Scientist: The target is the bacterial ribosomal silencing factor RsfS: MGLEPREQADAIVRAAHDRRALDIVLMDMRRVTTICDYFVICHGRSPQHLEAVREEIEEQLQEAGVRPGHVEGDRHAQWVVMDYLDVVVHIFSEETRRIYDLQRLWSDAEIVAAMETEQDEPGSGG

The starting design is an 85-residue minibinder: NEEEELEKRGLYPPPGGLPPPQAPKIMKSGEESPLVKEFKETLKELEEVVKKYKKDKKNREKYRKQIIELKKKLRELLPKILEEQ

Structure prediction before any mutation:
Amino acid sequence: MGLEPREQADAIVRAAHDRRALDIVLMDMRRVTTICDYFVICHGRSPQHLEAVREEIEEQLQEAGVRPGHVEGDRHAQWVVMDYLDVVVHIFSEETRRIYDLQRLWSDAEIVAAMETEQDEPGSGG
Amino acid sequence: NEEEELEKRGLYPPPGGLPPPQAPKIMKSGEESPLVKEFKETLKELEEVVKKYKKDKKNREKYRKQIIELKKKLRELLPKILEEQ
Repeated sequence: MGLEPREQADAIVRAAHDRRALDIVLMDMRRVTTICDYFVICHGRSPQHLEAVREEIEEQLQEAGVRPGHVEGDRHAQWVVMDYLDVVVHIFSEETRRIYDLQRLWSDAEIVAAMETEQDEPGSGG
Repeated sequence: NEEEELEKRGLYPPPGGLPPPQAPKIMKSGEESPLVKEFKETLKELEEVVKKYKKDKKNREKYRKQIIELKKKLRELLPKILEEQ
């Protein structure tokens, strides 16, 4: 019942992407720690965008029968954490993401997927 | 220096599954207060329960509850440890 860890991570990435989260990165934590399997890291443009991303992830994962164990950060937060046990989701403001720089702090972890966001909406998508 | 202030004050939201980046440093500290000792013991217990959670799928909900409680304990301990510095 529910999804395997990588399937959860992939679903989370898809949900974040569906809500237009920025610079989505999936990290494989399994060789760095035993406590979880994956981090998903992204950012949004505003507190309302962070909340929208969190809501989309919760909604899509609930449809798959997967619920979080803990969620930290409210609609005014600059850093939202969603702990799905096997996968931990980090949704930042861009500024807070640069400060914490989790990818550097956990540089021994392999980046399994990355979705770079285009900086300029008009004509940059190609 | 916002990064330095956040590390010093422990005022960022905890990562849900893991303590903030300072946790590896706490585990390697040679000086050990009662709070640091409790944090290390709780983290070791968490690692063991996660192993059971992954191996024993029949009892997954039981271990899920234990993991959630142990992580809650770590989240409560960390700010107190950082205030001791």

Where does it sit on the target?

Colleague: Across a surface of strands, loops and helices. Binder Leu6, Tyr12 and Pro13 lie against the target's aromatic patch of Trp79 and Tyr100, while binder Leu18 and Leu46 meet target Ile35. Binder Lys54, Glu61 and Lys71 form salt bridges with target Asp37, Arg67 and Asp83, respectively. All structures and outcomes here are computed, with no affinity measured. Each trial mutates the running best and is compared with it.

Scientist: Does Gly16 to Arg with Arg75 to His weaken the interaction?

Colleague: Yes, the predicted interaction is far weaker. Binder Gly16 grazes target Asp83 and binder Arg75 rests on target His70, but the variant has no reliable placement. An arginine may not fit where glycine does.

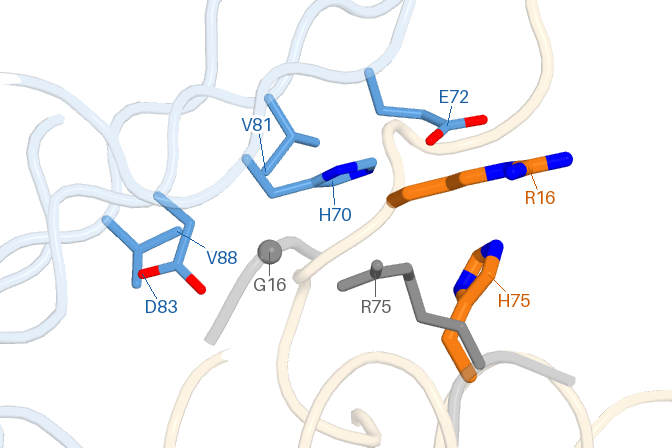
Gly16 to Arg and Arg75 to His near target His70 and Asp83, with old side chains gray, new ones orange and target residues blue. In every panel, a dashed line is a polar contact in that particular model; the discussion ignores those that don't recur across predictions.

Scientist: Is a variant with Leu46 to Ile, Glu47 to Asp and Tyr53 to Met predicted to bind more strongly?

Colleague: No, it appears to bind far more weakly. Binder Leu46 sits against target Ile35, and the other two positions touch only lightly. The mutations look mild, yet the pose becomes uncertain, and the contacts don't say why.

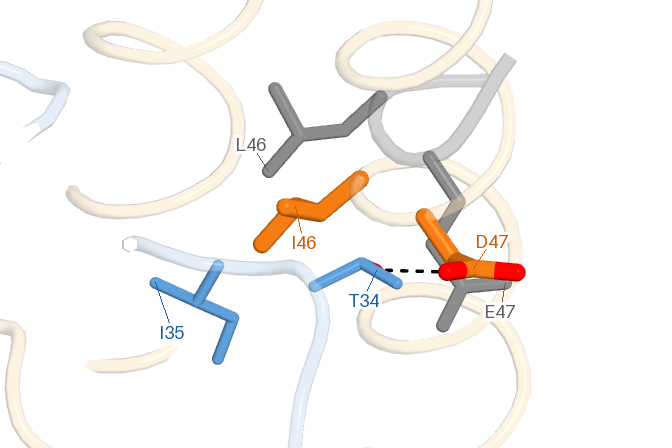
Glu47 to Asp and Leu46 to Ile beside target Thr34 and Ile35.

Scientist: Would Pro13 to Phe, Pro14 to Glu and Arg64 to Gln tighten or loosen the grip?

Colleague: Loosen it greatly, by prediction, leaving no dependable pose. The prolines lie on target Trp79 and Glu72, and binder Arg64 hydrogen-bonds to the backbone of target Arg67 and Pro68. Removing prolines may slacken the loop, and the new glutamate could repel target Glu72.

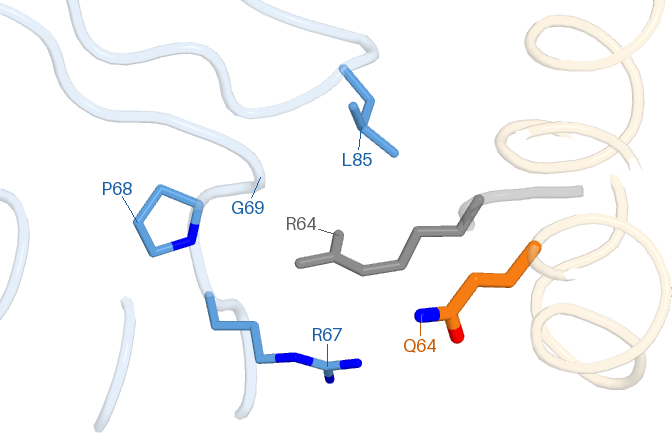
Arg64 to Gln near target Arg67, Pro68 and Leu85.

Scientist: Does Leu18 to Tyr with Arg64 to Tyr weaken the interaction?

Colleague: Yes, sharply in the model, and the docking is uncertain. Tyrosine is bulkier than the leucine nestled against target Ile35, and probably cannot reproduce the arginine's backbone hydrogen bonds.

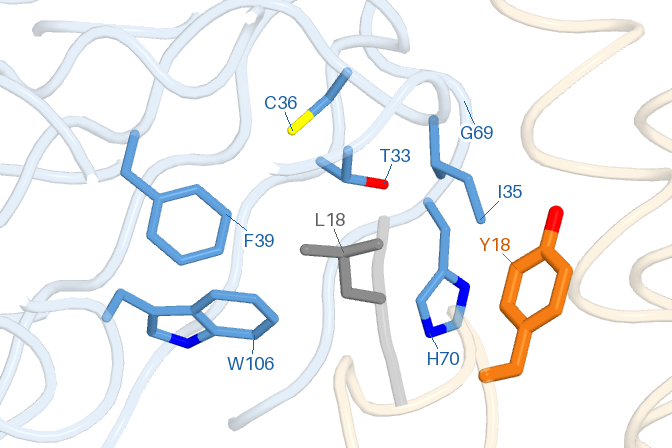
Leu18 to Tyr near target Ile35, Phe39 and Trp106.

Scientist: Is stronger binding predicted for Leu6 to Tyr with Glu61 to Tyr?

Colleague: No, it appears weaker. The pose shifts, and binder position 6 trades target Tyr100 for Ile99. Position 61 loses its salt bridge to target Arg67, which binder Arg64 also stops resting on. Those losses may outweigh new packing on target Trp79 and Asp86.

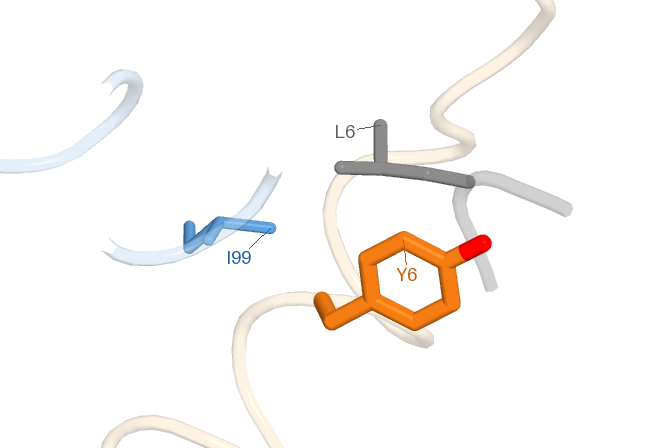
Leu6 to Tyr beside target Ile99.

Scientist: Would Gly16 to Pro, Leu18 to Ala and Arg64 to Tyr tighten or loosen the grip?

Colleague: Loosen it a great deal, the prediction says, with no trustworthy pose. Proline restricts the backbone, alanine offers target Ile35 less surface than leucine, and the arginine's hydrogen-bonding group is gone. Any of these could matter.

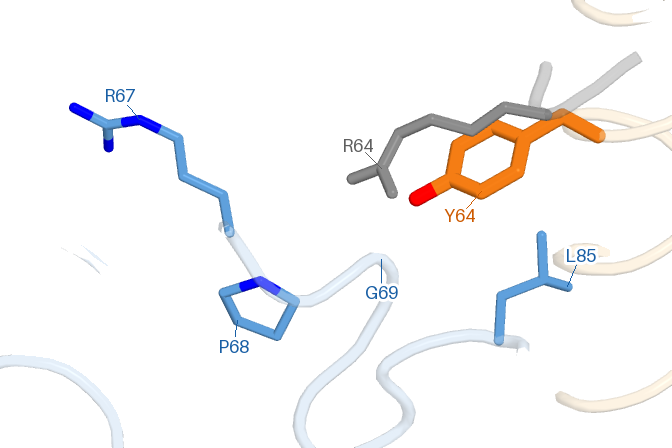
Arg64 to Tyr near target Arg67, Pro68 and Gly69.

Scientist: Does Val50 to Met with Tyr53 to Leu weaken the interaction?

Colleague: Yes, it is predicted to. Binder Val50 only brushes target Thr34 and Ile35, as binder Tyr53 does target Leu85 and Asp86. The variant cannot be placed with confidence, which such faint contacts don't explain.

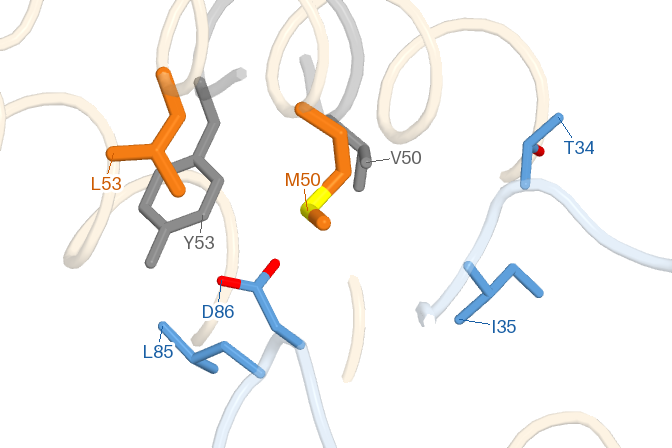
Val50 to Met and Tyr53 to Leu near target Ile35, Leu85 and Asp86.

Scientist: Is a variant with Glu2 to Gln, Tyr12 to Asn and Glu47 to Leu expected to bind more strongly?

Colleague: No, more weakly. Binder position 2 stays out of contact. Position 12 gives up packing on target Trp79 and Tyr100 for a backbone hydrogen bond to the latter. Binder Leu47, Leu11 and Pro14 gain packing, but perhaps too little to replace the aromatic ring.

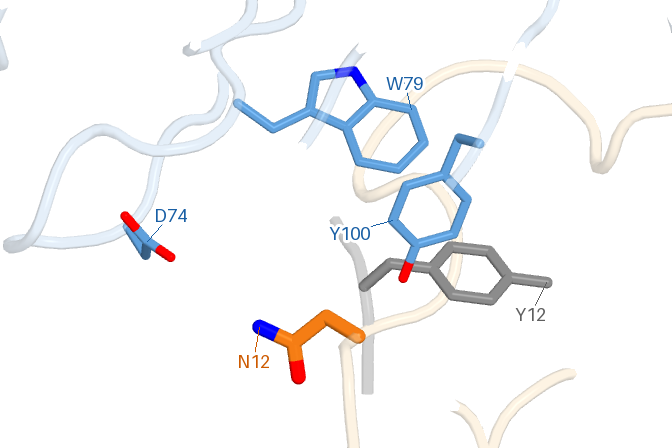
Tyr12 to Asn beside target Trp79 and Tyr100.

Scientist: Would Pro13 to Arg, Tyr53 to Pro and Arg64 to Phe tighten or loosen the grip?

Colleague: Loosen it severely in the prediction, and no clear pose emerges. The proline on target Trp79 is gone, a new proline may disrupt the binder's third helix, and phenylalanine's ring cannot replace the hydrogen bonds to target Arg67 and Pro68.

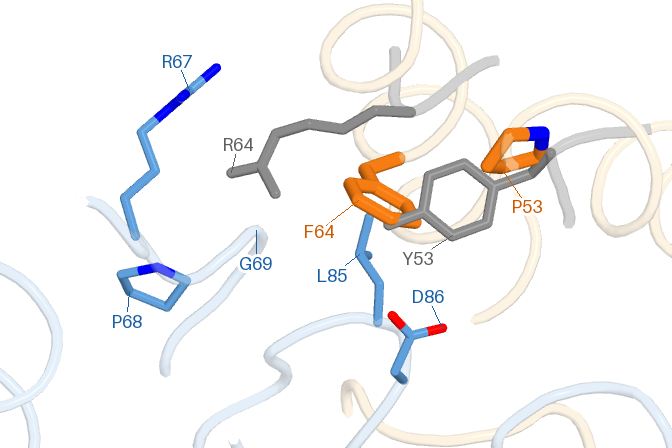
Arg64 to Phe and Tyr53 to Pro near target Arg67, Pro68 and Asp86.

Scientist: Does combining Glu2 to Asp, Leu43 to Glu and Leu46 to Tyr weaken the interaction?

Colleague: Yes, the modelled interaction is far weaker and its geometry uncertain. Binder Glu2 has no stable contact, but both leucines face target Ile35, Leu43 only lightly. A charge and a large ring probably suit that greasy side chain poorly.

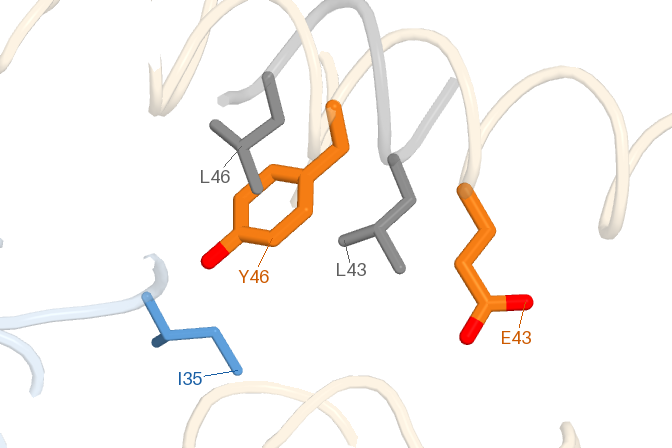
Leu46 to Tyr and Leu43 to Glu around target Ile35.

Scientist: Is stronger binding predicted for Leu18 to Phe with Leu46 to Tyr?

Colleague: No, it appears weaker, without a reliable pose. Both leucines touch target Ile35 and both replacements are largely hydrophobic, so shape may matter here as well as greasiness.

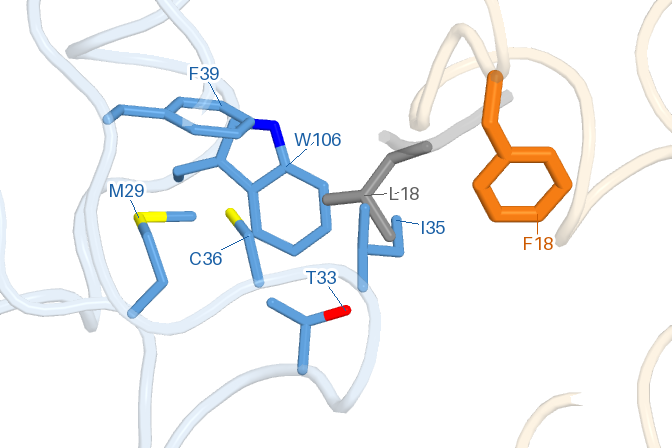
Leu18 to Phe near target Ile35, Phe39 and Trp106.

Scientist: Would Glu5 to Lys with Tyr53 to Arg tighten or loosen the grip?

Colleague: Tighten it, by prediction, so both mutations enter the running best. The pose shifts, and where tyrosine merely skims the target, binder Arg53 forms a salt bridge with target Asp86. That is the likelier cause, since position 5 makes no steady contact either way, though the two aren't tested apart.

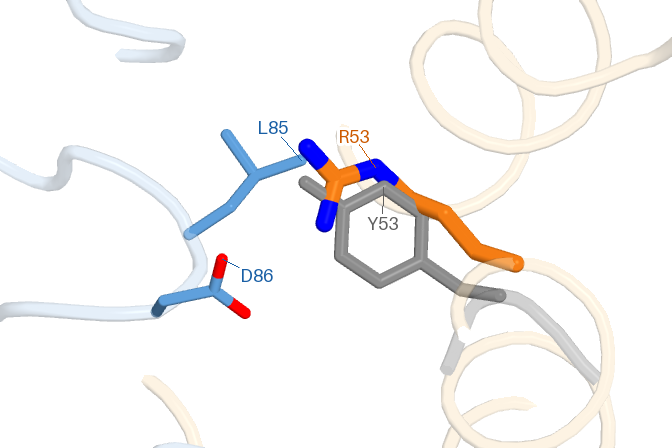
Tyr53 to Arg beside target Leu85 and Asp86.

Scientist: Does Leu18 to Ser with Lys71 to Arg weaken the interaction?

Colleague: Yes, greatly in the model. Binder Leu18 has no steady contact in the running best, and serine makes none. In a shifted pose, binder Arg71 keeps the salt bridge to target Asp83 and adds hydrogen bonds to the backbone of target Ile35 and Leu85. The contacts don't account for the drop.

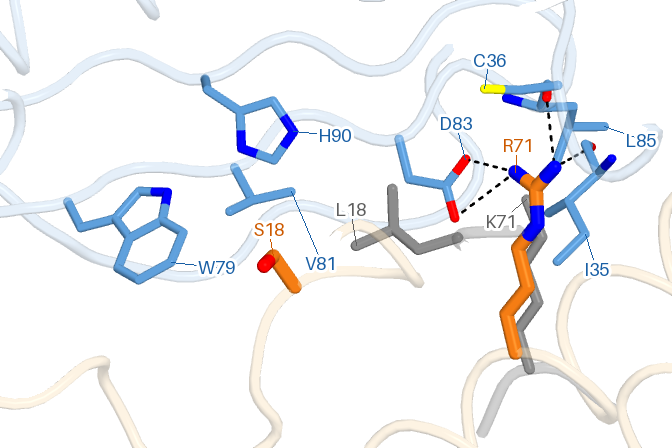
Lys71 to Arg and Leu18 to Ser near target Ile35, Asp83 and Leu85.

Scientist: Is a variant with Pro15 to Lys and Lys37 to Gln predicted to bind more strongly?

Colleague: No, it appears comparable, and the running best stands. Neither original residue holds onto the target. Afterward the pose moves, binder Lys15 just reaches target Val81, Gln37 stays clear, and binder Leu18 regains target Ile35.

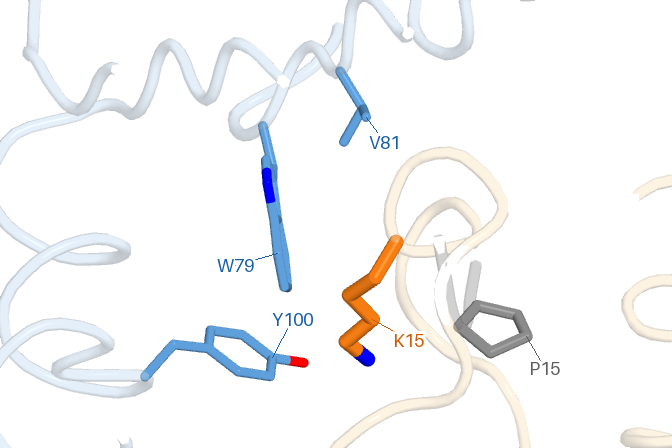
Pro15 to Lys near target Trp79, Val81 and Tyr100.

Scientist: Would Leu11 to Thr with Tyr12 to Leu tighten or loosen the grip?

Colleague: Neither, likely, in the prediction, so they aren't kept. Both original residues now only graze target Trp79. As the pose shifts, binder Thr11 loses touch and Leu12 settles on target Tyr100, perhaps an even trade.

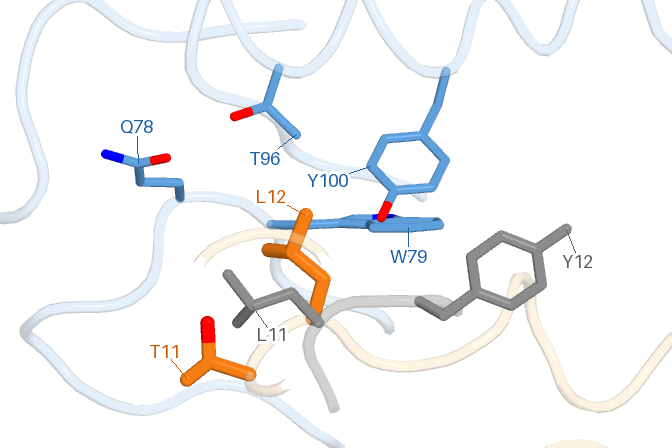
Tyr12 to Leu and Leu11 to Thr near target Trp79 and Tyr100.

Scientist: Does combining Leu11 to Val, Lys54 to Asn and Ile67 to Phe weaken the interaction?

Colleague: Yes, the computed loss is large and the placement doubtful. Binder Leu11 contributes little contact, but neutral asparagine cannot keep the salt bridge to target Asp37, and phenylalanine may crowd target Leu85, where the isoleucine rests.

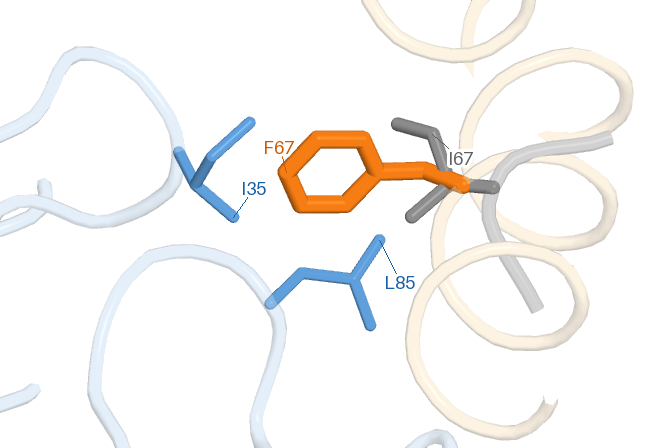
Ile67 to Phe beside target Ile35 and Leu85.

Scientist: Is stronger binding predicted for Pro19 to Ser, Leu43 to Tyr and Lys54 to Pro?

Colleague: No, it appears weaker. The pose moves, binder Ser19 gains target Phe39, Tyr43 keeps the contact with target Ile35, and binder Val50 joins it. But proline removes the salt bridge to target Asp37 and may distort the helix.

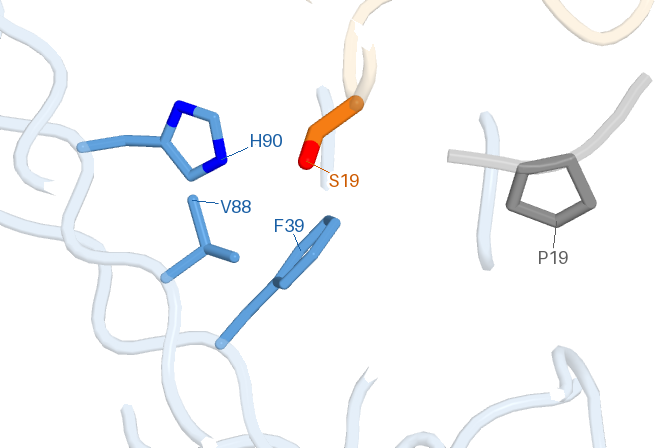
Pro19 to Ser near target Phe39, Val88 and His90.

Scientist: Would Leu11 to Ile, Pro19 to Met and Pro20 to Glu tighten or loosen the grip?

Colleague: Tighten it, the model says, and all three join the running best. Binder position 11 goes from grazing target Trp79 to resting on Gln78, while 19 stays out of contact. Glu20 lies against target Phe39 and Trp106, where proline only skims the latter. The shifted pose also brings the binder's first helix onto target Ile99 and Tyr100, with binder Arg9 bridging to target Glu95. The broader contact probably helps, but no single mutation can be credited.

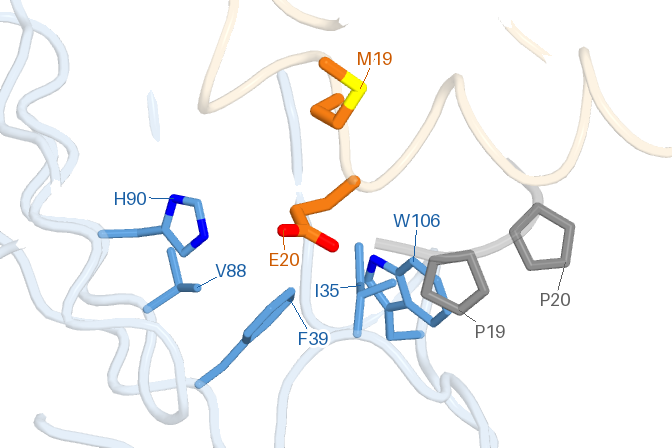
Pro20 to Glu and Pro19 to Met near target Phe39 and Trp106.

Scientist: Does combining Pro13 to Tyr, Glu47 to Asp and Glu61 to Gln weaken the interaction?

Colleague: Yes, by a wide predicted margin. Binder Pro13 sits on target Trp79 and Tyr100, whereas tyrosine only brushes target Glu72. Binder Asp47 keeps the hydrogen bond to target Thr34, and position 61 has no contact either way. The pose shifts and the first helix loses its packing on target Ile99 and Tyr100, apparently outweighing gains at target Leu102 and Trp106.

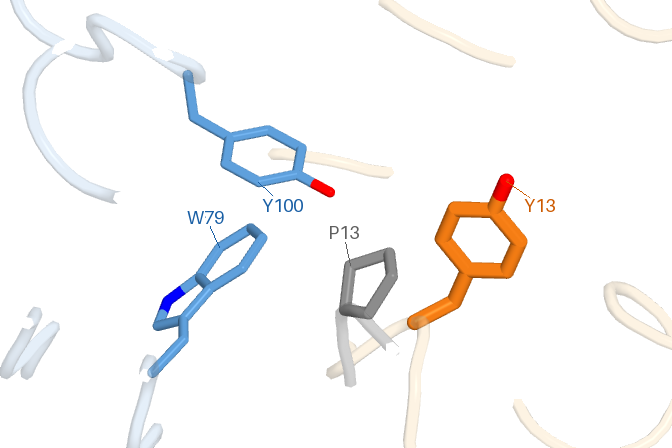
Pro13 to Tyr beside target Trp79 and Tyr100.

Scientist: Which design comes out best overall?

Colleague: The one carrying Glu5 to Lys, Leu11 to Ile, Pro19 to Met, Pro20 to Glu and Tyr53 to Arg. Its interface is confidently modelled, and it is predicted to bind far better than the start: NEEEKLEKRGIYPPPGGLMEPQAPKIMKSGEESPLVKEFKETLKELEEVVKKRKKDKKNREKYRKQIIELKKKLRELLPKILEEQ

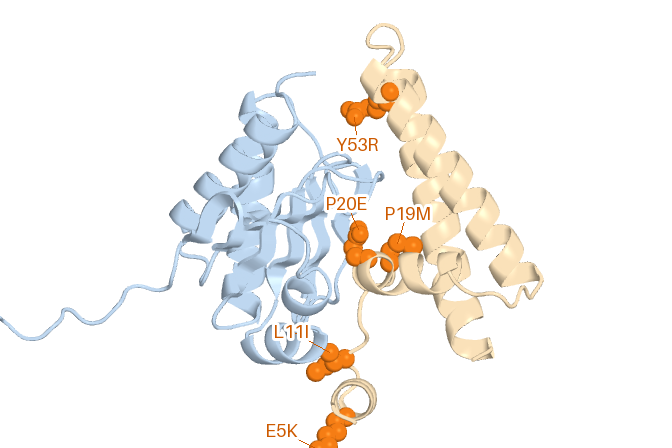
The final complex, with the target pale blue, the binder pale orange and side chains that differ from the start as orange spheres.

Scientist: So what does this target want from a binder?

Colleague: The predictions favor positive side chains facing its aspartates: binder Arg53, Lys54 and Lys71 against target Asp86, Asp37 and Asp83. They also favor an arginine at binder position 64 to hydrogen-bond with the backbone of target Arg67 and Pro68.

Nonpolar contact comes from compact side chains: binder Pro13, Pro14 and Leu18 around target Trp79, Leu46 on target Ile35, and Ile67 on target Leu85. Longer ones extend the interface, with binder Glu20 across target Phe39 and Trp106, and Arg9 reaching target Glu95.

The predictions argue against aromatic rings at binder positions 13, 18, 46 and 64, new prolines in the third helix, and removing the charge at 54. Since mutations always come in groups, these are patterns across variants, with no effect proven for one residue alone.